The target is the ribosomal processing cysteine protease Prp from an Oscillospiraceae bacterium.

Target sequence: MITAVFYKKGSDFSGFRVSGHAGYDDHGFDIVCASVSSAVELTADLITDSFKFKAETEVADNAVTLKIAEISEENQKTASKIIEGLKVHLDFLGKSFERTIKTKISEV

Starting nanobody, numbered sequentially along the chain: QVQLQESGGGLVQAGGSLRLSCAASGSGISSLRYGWYRQAPGKQREFVAISGVFYDSYAGSVKGRFTISRDNAKNTVYLQMNSLEPEDTAVYYCNVRRLAIDYWGQGTQVTVSA

In silico complex, binder last:
């Protein structure tokens, strides 16, 4: 099971933590794990490289955390929409591959 | 900017083993995805292995013989090369890719003698 926790501050998403393993297929051939990795990599790259928003990132074994640092209110709204896009995508992927992905929101 | 430094190359007899290391440094470094590529004399650079957060993938020619691994605390990726063959002789490059930008190391020479 991959668990994706989305941090929310008021109405804005401020970060996420994606961790675990989908358990859909054998290790190294799990298309759900590959799909989640690609989506998380794209989202992080958009935030840190394309938009150059300040963010703290942490990578551990089978886990990645990204938290938006202090940025302008306008940029916070943009980052929030990018992170929301990841959540919507993972929700859809979890419907296609039952019991592989769980998403939840954590108020911070 | 991401800076990559490979090490661990050398001369080894066929059937032998080597372990390559690549240390990443720099601001905003991504430990999300590391890659190993290689280039033999007169050939194009070819894919060897990728380590993502949730998956690893290998070129067919090295699957079962090579293992990619990572130490996220040290921002370091490794390539364990077992059962080496003369056809594995090449300069091995470490790679980090962010969006459309590739960051490359200087390469480390691996020579496998018959």
């Amino acid at each position: 099971m991959i668990t994706a926790v989305f941090y929310k501050k008021g109405s804005d998403f401020s970060g996420f933590r994606v961790s675990g393993h989908a358990g859909y297929d054998d290790h190294g051939f799990d298309i759900v794990c590959a799909s989640v990795s690609s989506a998380v990599e794209l989202t992080a790259d958009l935030i840190t490289d394309s938009f150059k928003f300040k963010a703290e990132t942490e990578v551990a074994d089978n886990a990645v955390t990204l938290k938006i640092a202090e940025i302008s209110e306008e940029n916070q709204k943009t980052a929030s929409k990018i992170i929301e896009g990841l959540k919507v995508h993972l929700d859809f992927l979890g419907k296609s591959f039952e019991r592989t992905i769980k998403t939840k929101i954590s108020e911070v | 900017q991401v800076q990559l430094q490979e090490s661990g190359g050398g001369l080894v007899q066929a059937g032998g083993s080597l372990r390559l290391s690549c240390a990443a440094s720099g601001s905003g470094i991504s430990s999300l995805r590391y890659g190993w590529y290689r280039q033999a004399p007169g050939k194009q650079r070819e894919f060897v292995a990728i380590s993502g957060v949730f998956y690893d993938s290998y070129a067919g020619s090295v699957k079962g013989r090579f293992t990619i691994s990572r130490d996220n605390a040290k921002n370091t990726v490794y390539l364990q090369m077992n059962s080496l063959e003369p056809e594995d002789t090449a300069v091995y490059y470490c790679n980090v890719r962010r969006l459309a930008i590739d960051y490359w190391g200087q390469g480390t020479q691996v020579t496998v003698s018959a």

All structures and binding outcomes described here come from computation, not from measurement.

The first mutant, A100F, is predicted to bind more tightly than the starting nanobody. The alanine, in CDR3, has no steady contact with the target. The phenylalanine packs against target S50, and its backbone forms a hydrogen bond to target D49, both in a helix. Elsewhere, binder V53 gains a backbone hydrogen bond to target S37, and framework residue N72 gains a hydrogen bond to target D61. The larger side chain plausibly helps seat CDR3 against the helix. This mutant becomes the baseline, the design on which further mutations are made.

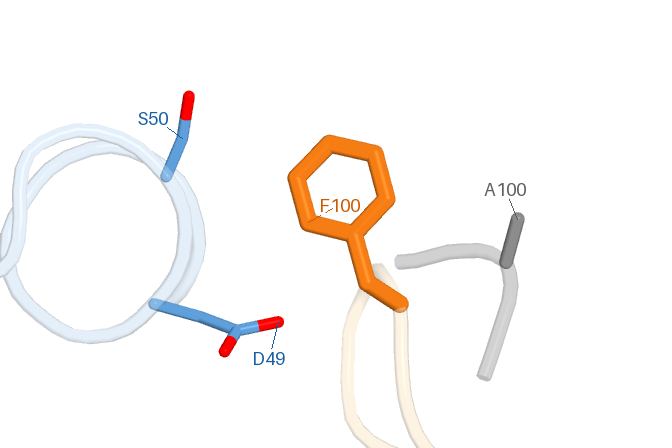
Binder mutation A100F, with the old side chain in gray, the new one in orange, and target residues D49 and S50 in blue. Each close-up shows one of several predicted models, with close polar atoms joined by dashes; the description keeps to bonds found in a majority of the models.

With R33Q+Y55T+L99I introduced, predicted affinity falls sharply. In the baseline, R33 in CDR1 forms a salt bridge with target E41, Y55 in CDR2 rests on target A34 and S37, and L99 in CDR3 lies against target D45 and L46. The mutant removes a positive charge, an aromatic ring and a leucine's shape at once, disturbing every binding loop. It cannot be placed reliably on the target, and the loss cannot be assigned to any one mutation.

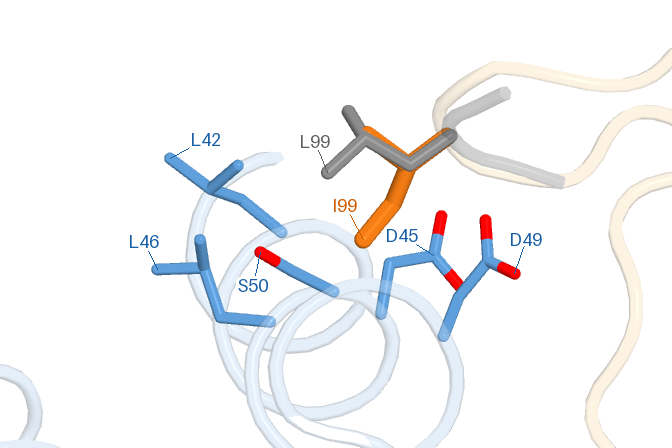
L99I, with the mutant laid onto the earlier design's pose, beside target L42, D45, L46, D49 and S50.

Where I29T is made, the binder's predicted affinity climbs. Neither isoleucine nor threonine at this CDR1 position keeps a steady contact with the target, so the gain has no direct explanation. The differences appear in CDR2, where the V53 backbone gains a hydrogen bond to target E41 and Y55 now touches target C33. A smaller, more polar residue may let the loops settle differently. I29T joins the baseline.

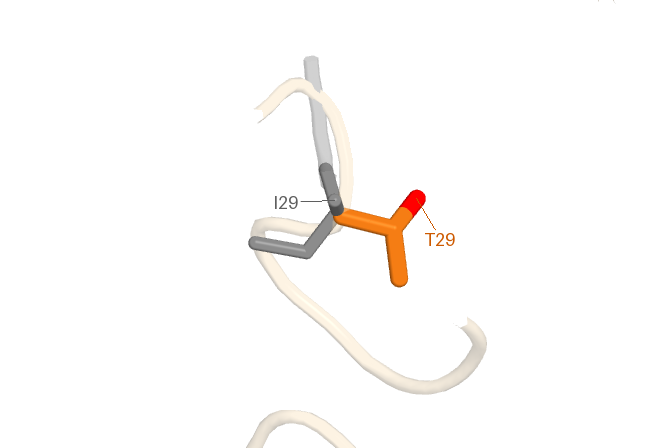
Binder mutation I29T, with no target residue near enough to be drawn.

The R33T mutant underperforms the baseline in predicted binding. Binder R33 now packs against target E41 and forms salt bridges with both E41 and D45, acidic residues a helical turn apart. Threonine keeps a hydrogen bond to E41 but has neither the charge nor the length to span the pair. Binder V53 also loses its backbone hydrogen bonds to target S37 and E41. Fresh CDR1 contacts with target V59 and V64 apparently do not compensate, and arginine stays.

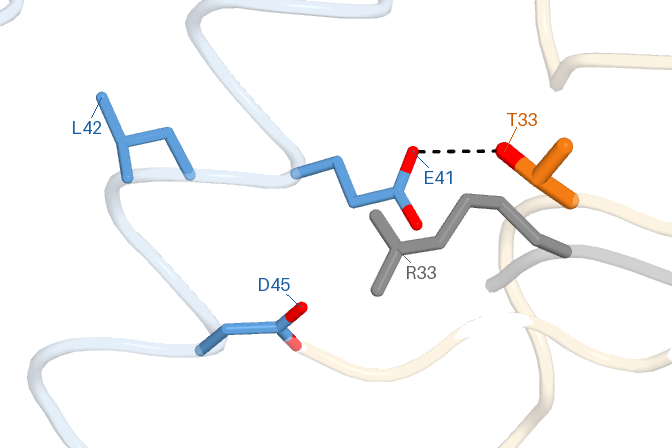
Binder mutation R33T beside target E41, L42 and D45.

The complex formed by the Y55H mutant is predicted to be less tight than the baseline's. The CDR2 tyrosine covers target D30, C33 and A34 on a helix. Histidine retains C33 and A34 but no longer touches D30, although its neighbor F54 picks up target V40. The smaller, more polar ring probably covers this patch less well, and the mutation is dropped.

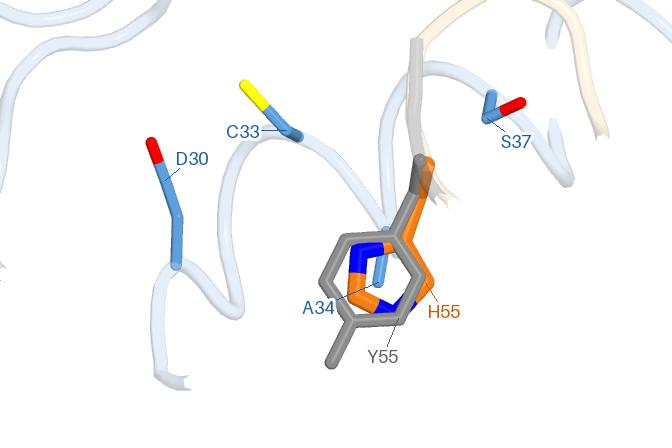
Binder mutation Y55H beside target D30, C33, A34 and S37.

Y55L, at the same position, is computed to bind far more loosely than the baseline. Of the tyrosine's partners, leucine keeps only target A34, and binder V53 loses its backbone hydrogen bonds to target S37 and E41. Tyrosine, histidine and leucine thus fall in the same order for coverage as for predicted binding. This suggests that the site rewards a broad, flat ring and that hydrophobicity alone is not enough. Y55 is retained.

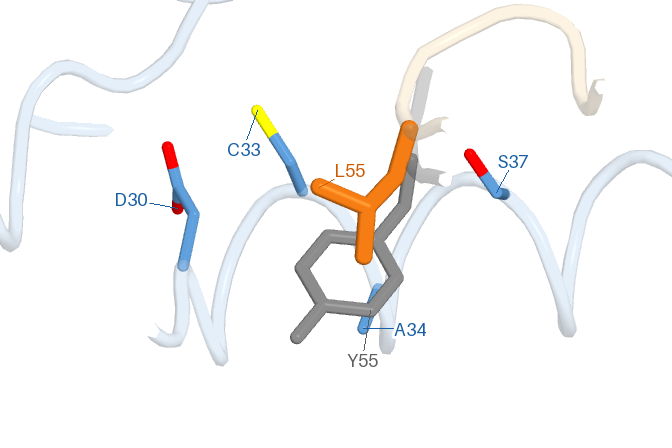
Binder mutation Y55L beside target D30, C33, A34 and S37.

With R98D introduced, modelled affinity drops steeply. Binder R98, in CDR3, forms a salt bridge with target D49. Aspartate reverses the charge, presenting a carboxylate to a helix that already carries E41, D45 and D49. No dependable binding arrangement emerges for this mutant, so its contacts are unknown, but replacing attraction with repulsion is the likely cause. The baseline is unchanged.

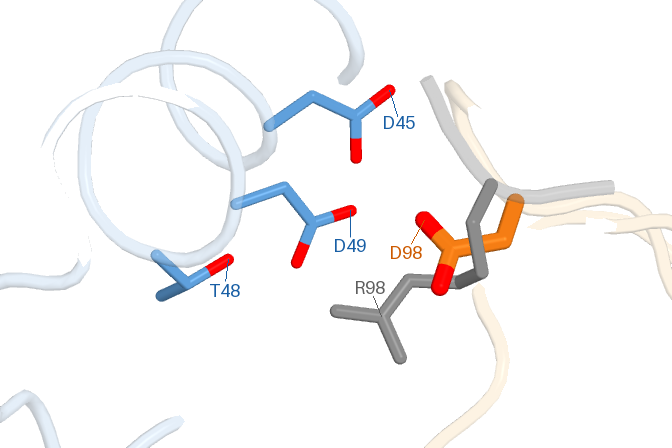
Binder mutation R98D beside target D45, T48 and D49.

Where L99S is made, predicted affinity slips a long way. The CDR3 leucine packs against target D45 and D49, and its backbone hydrogen bonds to D49. Serine still touches D49 and hydrogen bonds to it, but gives up the packing on D45. Binder R33 also loses its salt bridge to D45, and V53 its backbone hydrogen bonds. In this setting, a small polar side chain seems a poor replacement for the leucine's cover over the helix, and it is not kept.

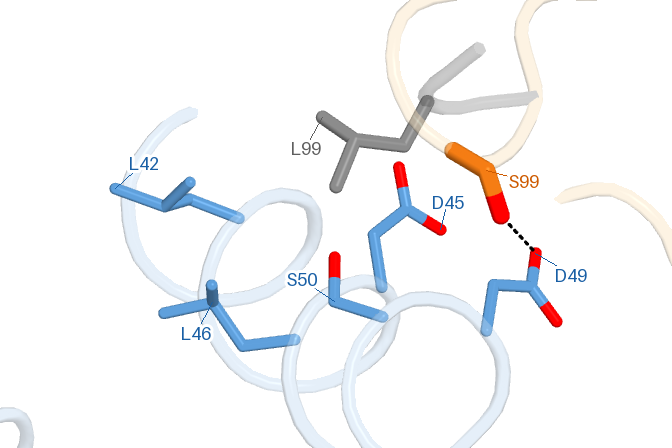
Binder mutation L99S beside target L42, D45, L46, D49 and S50.

The G52L mutant outperforms the baseline in computed binding. The CDR2 glycine only grazes target S37 and E41, whereas leucine packs against S37. Binder S30 also gains contact with target V59, while the backbone hydrogen bond from binder V53 to S37 disappears. Filling the space beside the helix appears to be worth more than that bond. G52L is carried forward.

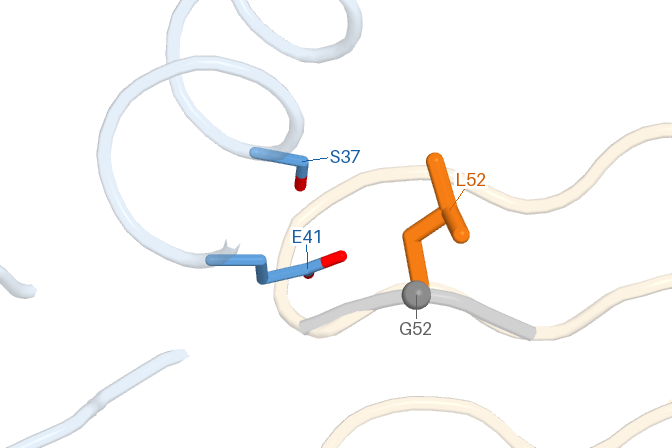
Binder mutation G52L beside target S37 and E41.

The complex of the L32P+L52M+R98S mutant is predicted to be much weaker than the baseline's. The mutations alter binder L32, which packs on target E41, binder L52, which packs on target S37, and binder R98, which pairs with target D49. Proline restricts the CDR1 backbone, methionine is more flexible than leucine, and serine cannot form a salt bridge. Any of these could contribute. With no trustworthy model of the complex and no separate tests, their effects remain entangled, and none is adopted.

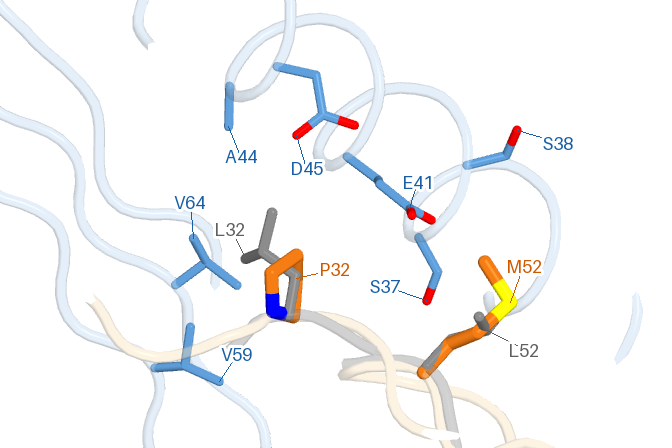
Binder mutations L32P and L52M beside target S37, S38, E41, A44, D45, V59 and V64.

L99G is expected to bind more loosely than the baseline. Without a side chain, this CDR3 position only brushes target D45 and D49, and its backbone hydrogen bond to D49 is gone. Binder F100 comes to rest on D45, but R33 loses its salt bridge there and V53 loses contact with target E41. As with serine, removing the leucine seems to loosen the hold on the acidic helix when nothing else secures it. The contacts do not explain why glycine costs less than serine did. Leucine remains for now.

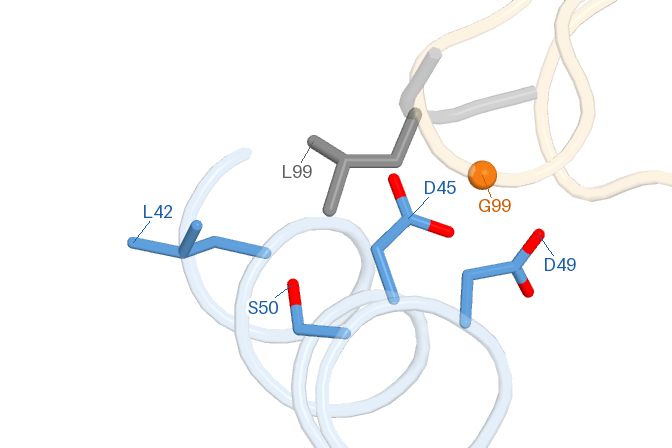
Binder mutation L99G beside target L42, D45, D49 and S50.

With R33T introduced again, now alongside L52, predicted affinity falls. Threonine once more offers only a hydrogen bond to target E41 in place of the arginine's salt bridges to E41 and D45. Binder L32 gains target V59 and V64, while V53 loses E41 and F54 loses V64. The same result in both backgrounds strengthens the case for a long, positively charged side chain here, and R33 is kept.

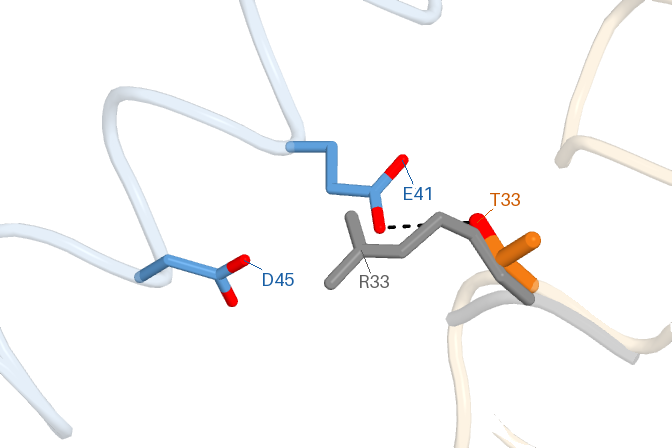
Binder mutation R33T beside target E41 and D45.

Where S30Y+S31I+L99G is made, the binder's computed affinity climbs. In CDR1, S30 lies against target E58 and V59. The tyrosine reaches across to the helix, packing on target A44 and T48 as well as strand residue T57, and hydrogen bonding to D45 and the backbone of A44. Position 31 only skims target V59, whether serine or isoleucine. In CDR3, G99 now forms backbone hydrogen bonds to both D45 and D49. Binder L32 gains target V59 and V64, while R33 loses its bridge to D45 and V53 its contact with E41.

Since L99G alone was unfavorable, the CDR1 mutations presumably offset its cost or change the setting in which the glycine works. Y30 has the most conspicuous new contacts, but this mutant does not isolate its contribution. All three mutations enter the baseline.

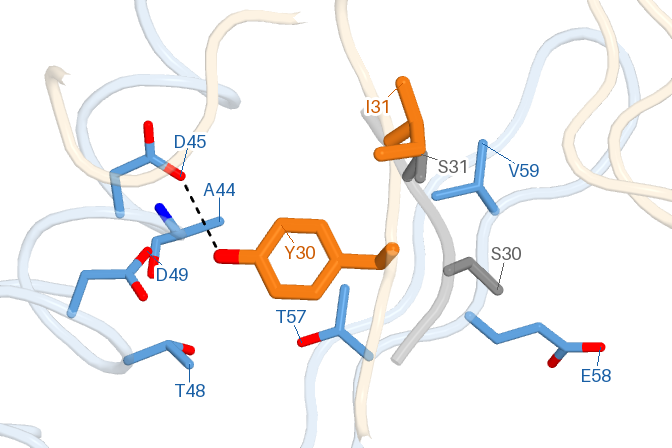
Binder mutations S30Y and S31I beside target A44, D45, T48, D49, T57, E58 and V59.

The L32R mutant falls far short of the baseline in predicted binding. The CDR1 leucine packs against target E41, V59 and V64. Arginine keeps the valines and forms a salt bridge with target D45, but binder Y30 loses its hydrogen bond to D45 and its hold on A44. The arginine may compete with the tyrosine while bringing a charge next to a nonpolar patch. Even on an acidic target, a new salt bridge can cost more than it provides, and L32R is set aside.

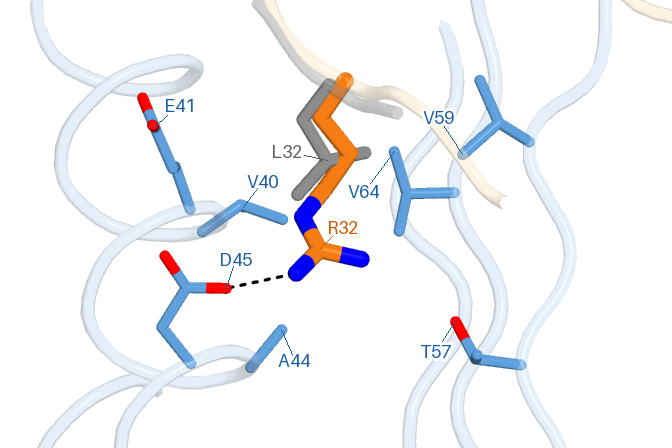
Binder mutation L32R beside target V40, E41, A44, D45, T57, V59 and V64.

The complex with the L32E+F54W+Y55H mutant is modelled as much less tight than the baseline's. Binder E32 leaves target V59 and V64 for V40 and E41, hydrogen bonding to the E41 backbone but placing like charges close together. In CDR2, W54 keeps most of the phenylalanine's contacts, loses target S19, and adds V40, V64 and a hydrogen bond to the N62 backbone. H55 touches the same target residues as the tyrosine. Binder Y30 shifts toward target E58, V59 and V64, losing its hydrogen bonds to the helix.

Y55H was already unfavorable alone, and the displaced Y30 recalls L32R, but the effects cannot be separated. In particular, the merit of tryptophan at 54 remains unknown. The baseline stands.

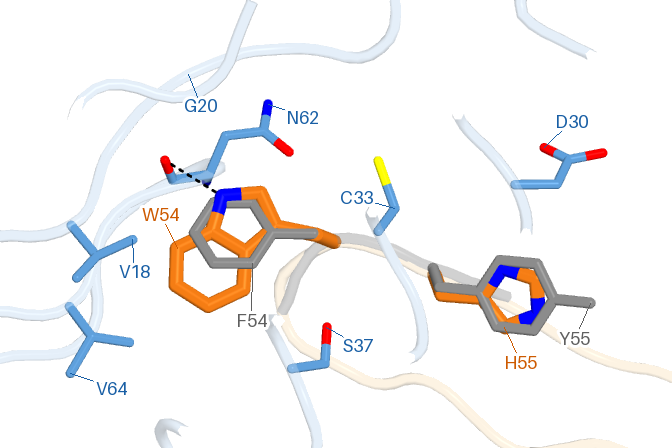
Binder mutations F54W and Y55H beside target V18, G20, D30, C33, S37, N62 and V64.

Y30T is predicted to bind more loosely than the baseline. Threonine stays on the target strand, touching T57 and V59 and hydrogen bonding to the T57 backbone, but gives up the tyrosine's contacts with A44, D45 and T48. CDR3 suffers too, as R98 loses its packing on target D49 and G99 its backbone hydrogen bond there. This single mutation supports the inference that Y30 ties the helix and strand together and helps steady the glycine-containing loop. Tyrosine is retained.

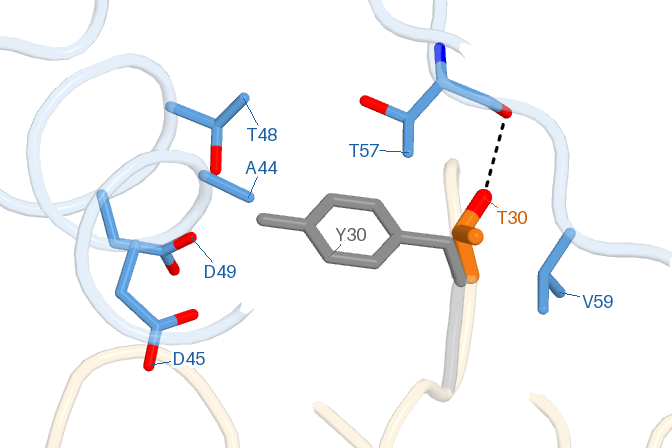
Binder mutation Y30T beside target A44, D45, T48, D49, T57 and V59.

The best design overall carries I29T+S30Y+S31I+G52L+L99G+A100F. It is predicted to bind far better than the starting nanobody, and its interface is modelled with confidence.

Final sequence: QVQLQESGGGLVQAGGSLRLSCAASGSGTYILRYGWYRQAPGKQREFVAISLVFYDSYAGSVKGRFTISRDNAKNTVYLQMNSLEPEDTAVYYCNVRRGFIDYWGQGTQVTVSA

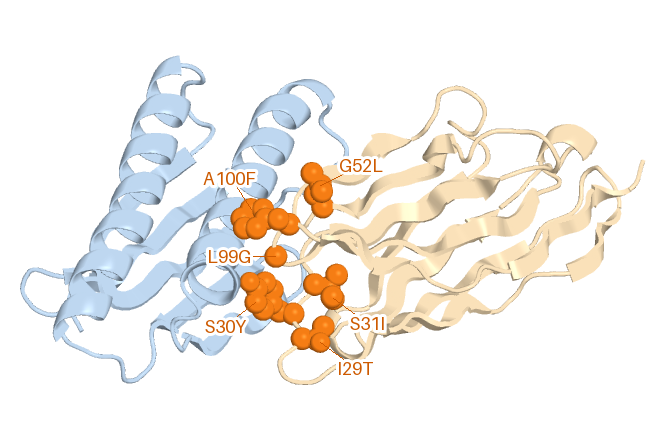
The whole final complex, with the target in pale blue, the binder in pale orange, and side chains that differ from the start as orange spheres.

The predictions favor a binder that follows the target's helical surface from D30 to S50, with aromatic and aliphatic packing supported by well-placed positive charge. At one end, binder Y55 covers target D30, C33 and A34, and L52 fills the space at S37. Binder F54 sits among target V18, S19, C33, V36, S37, N62 and A63, though it was never varied alone. Binder V53 and N72 add contacts around the target's D61–N62 loop.

Along the acidic stretch, the models favor arginines at binder positions 33 and 98, facing target E41 and D49, and a bulky F100 against target L42, D45 and L46. They also favor a tyrosine at 30 that reaches A44 and D45, a nonpolar L32 against V59 and V64, and threonine over isoleucine at 29 for reasons that remain unclear. Glycine at 99 is supported only in the company of Y30 and I31.

The predictions argue against shrinking the tyrosines, trading R33 for threonine, putting an acid at 98 or a charge at 32, and removing L99 on its own. Above all, they disfavor a new polar contact that comes at the expense of established packing.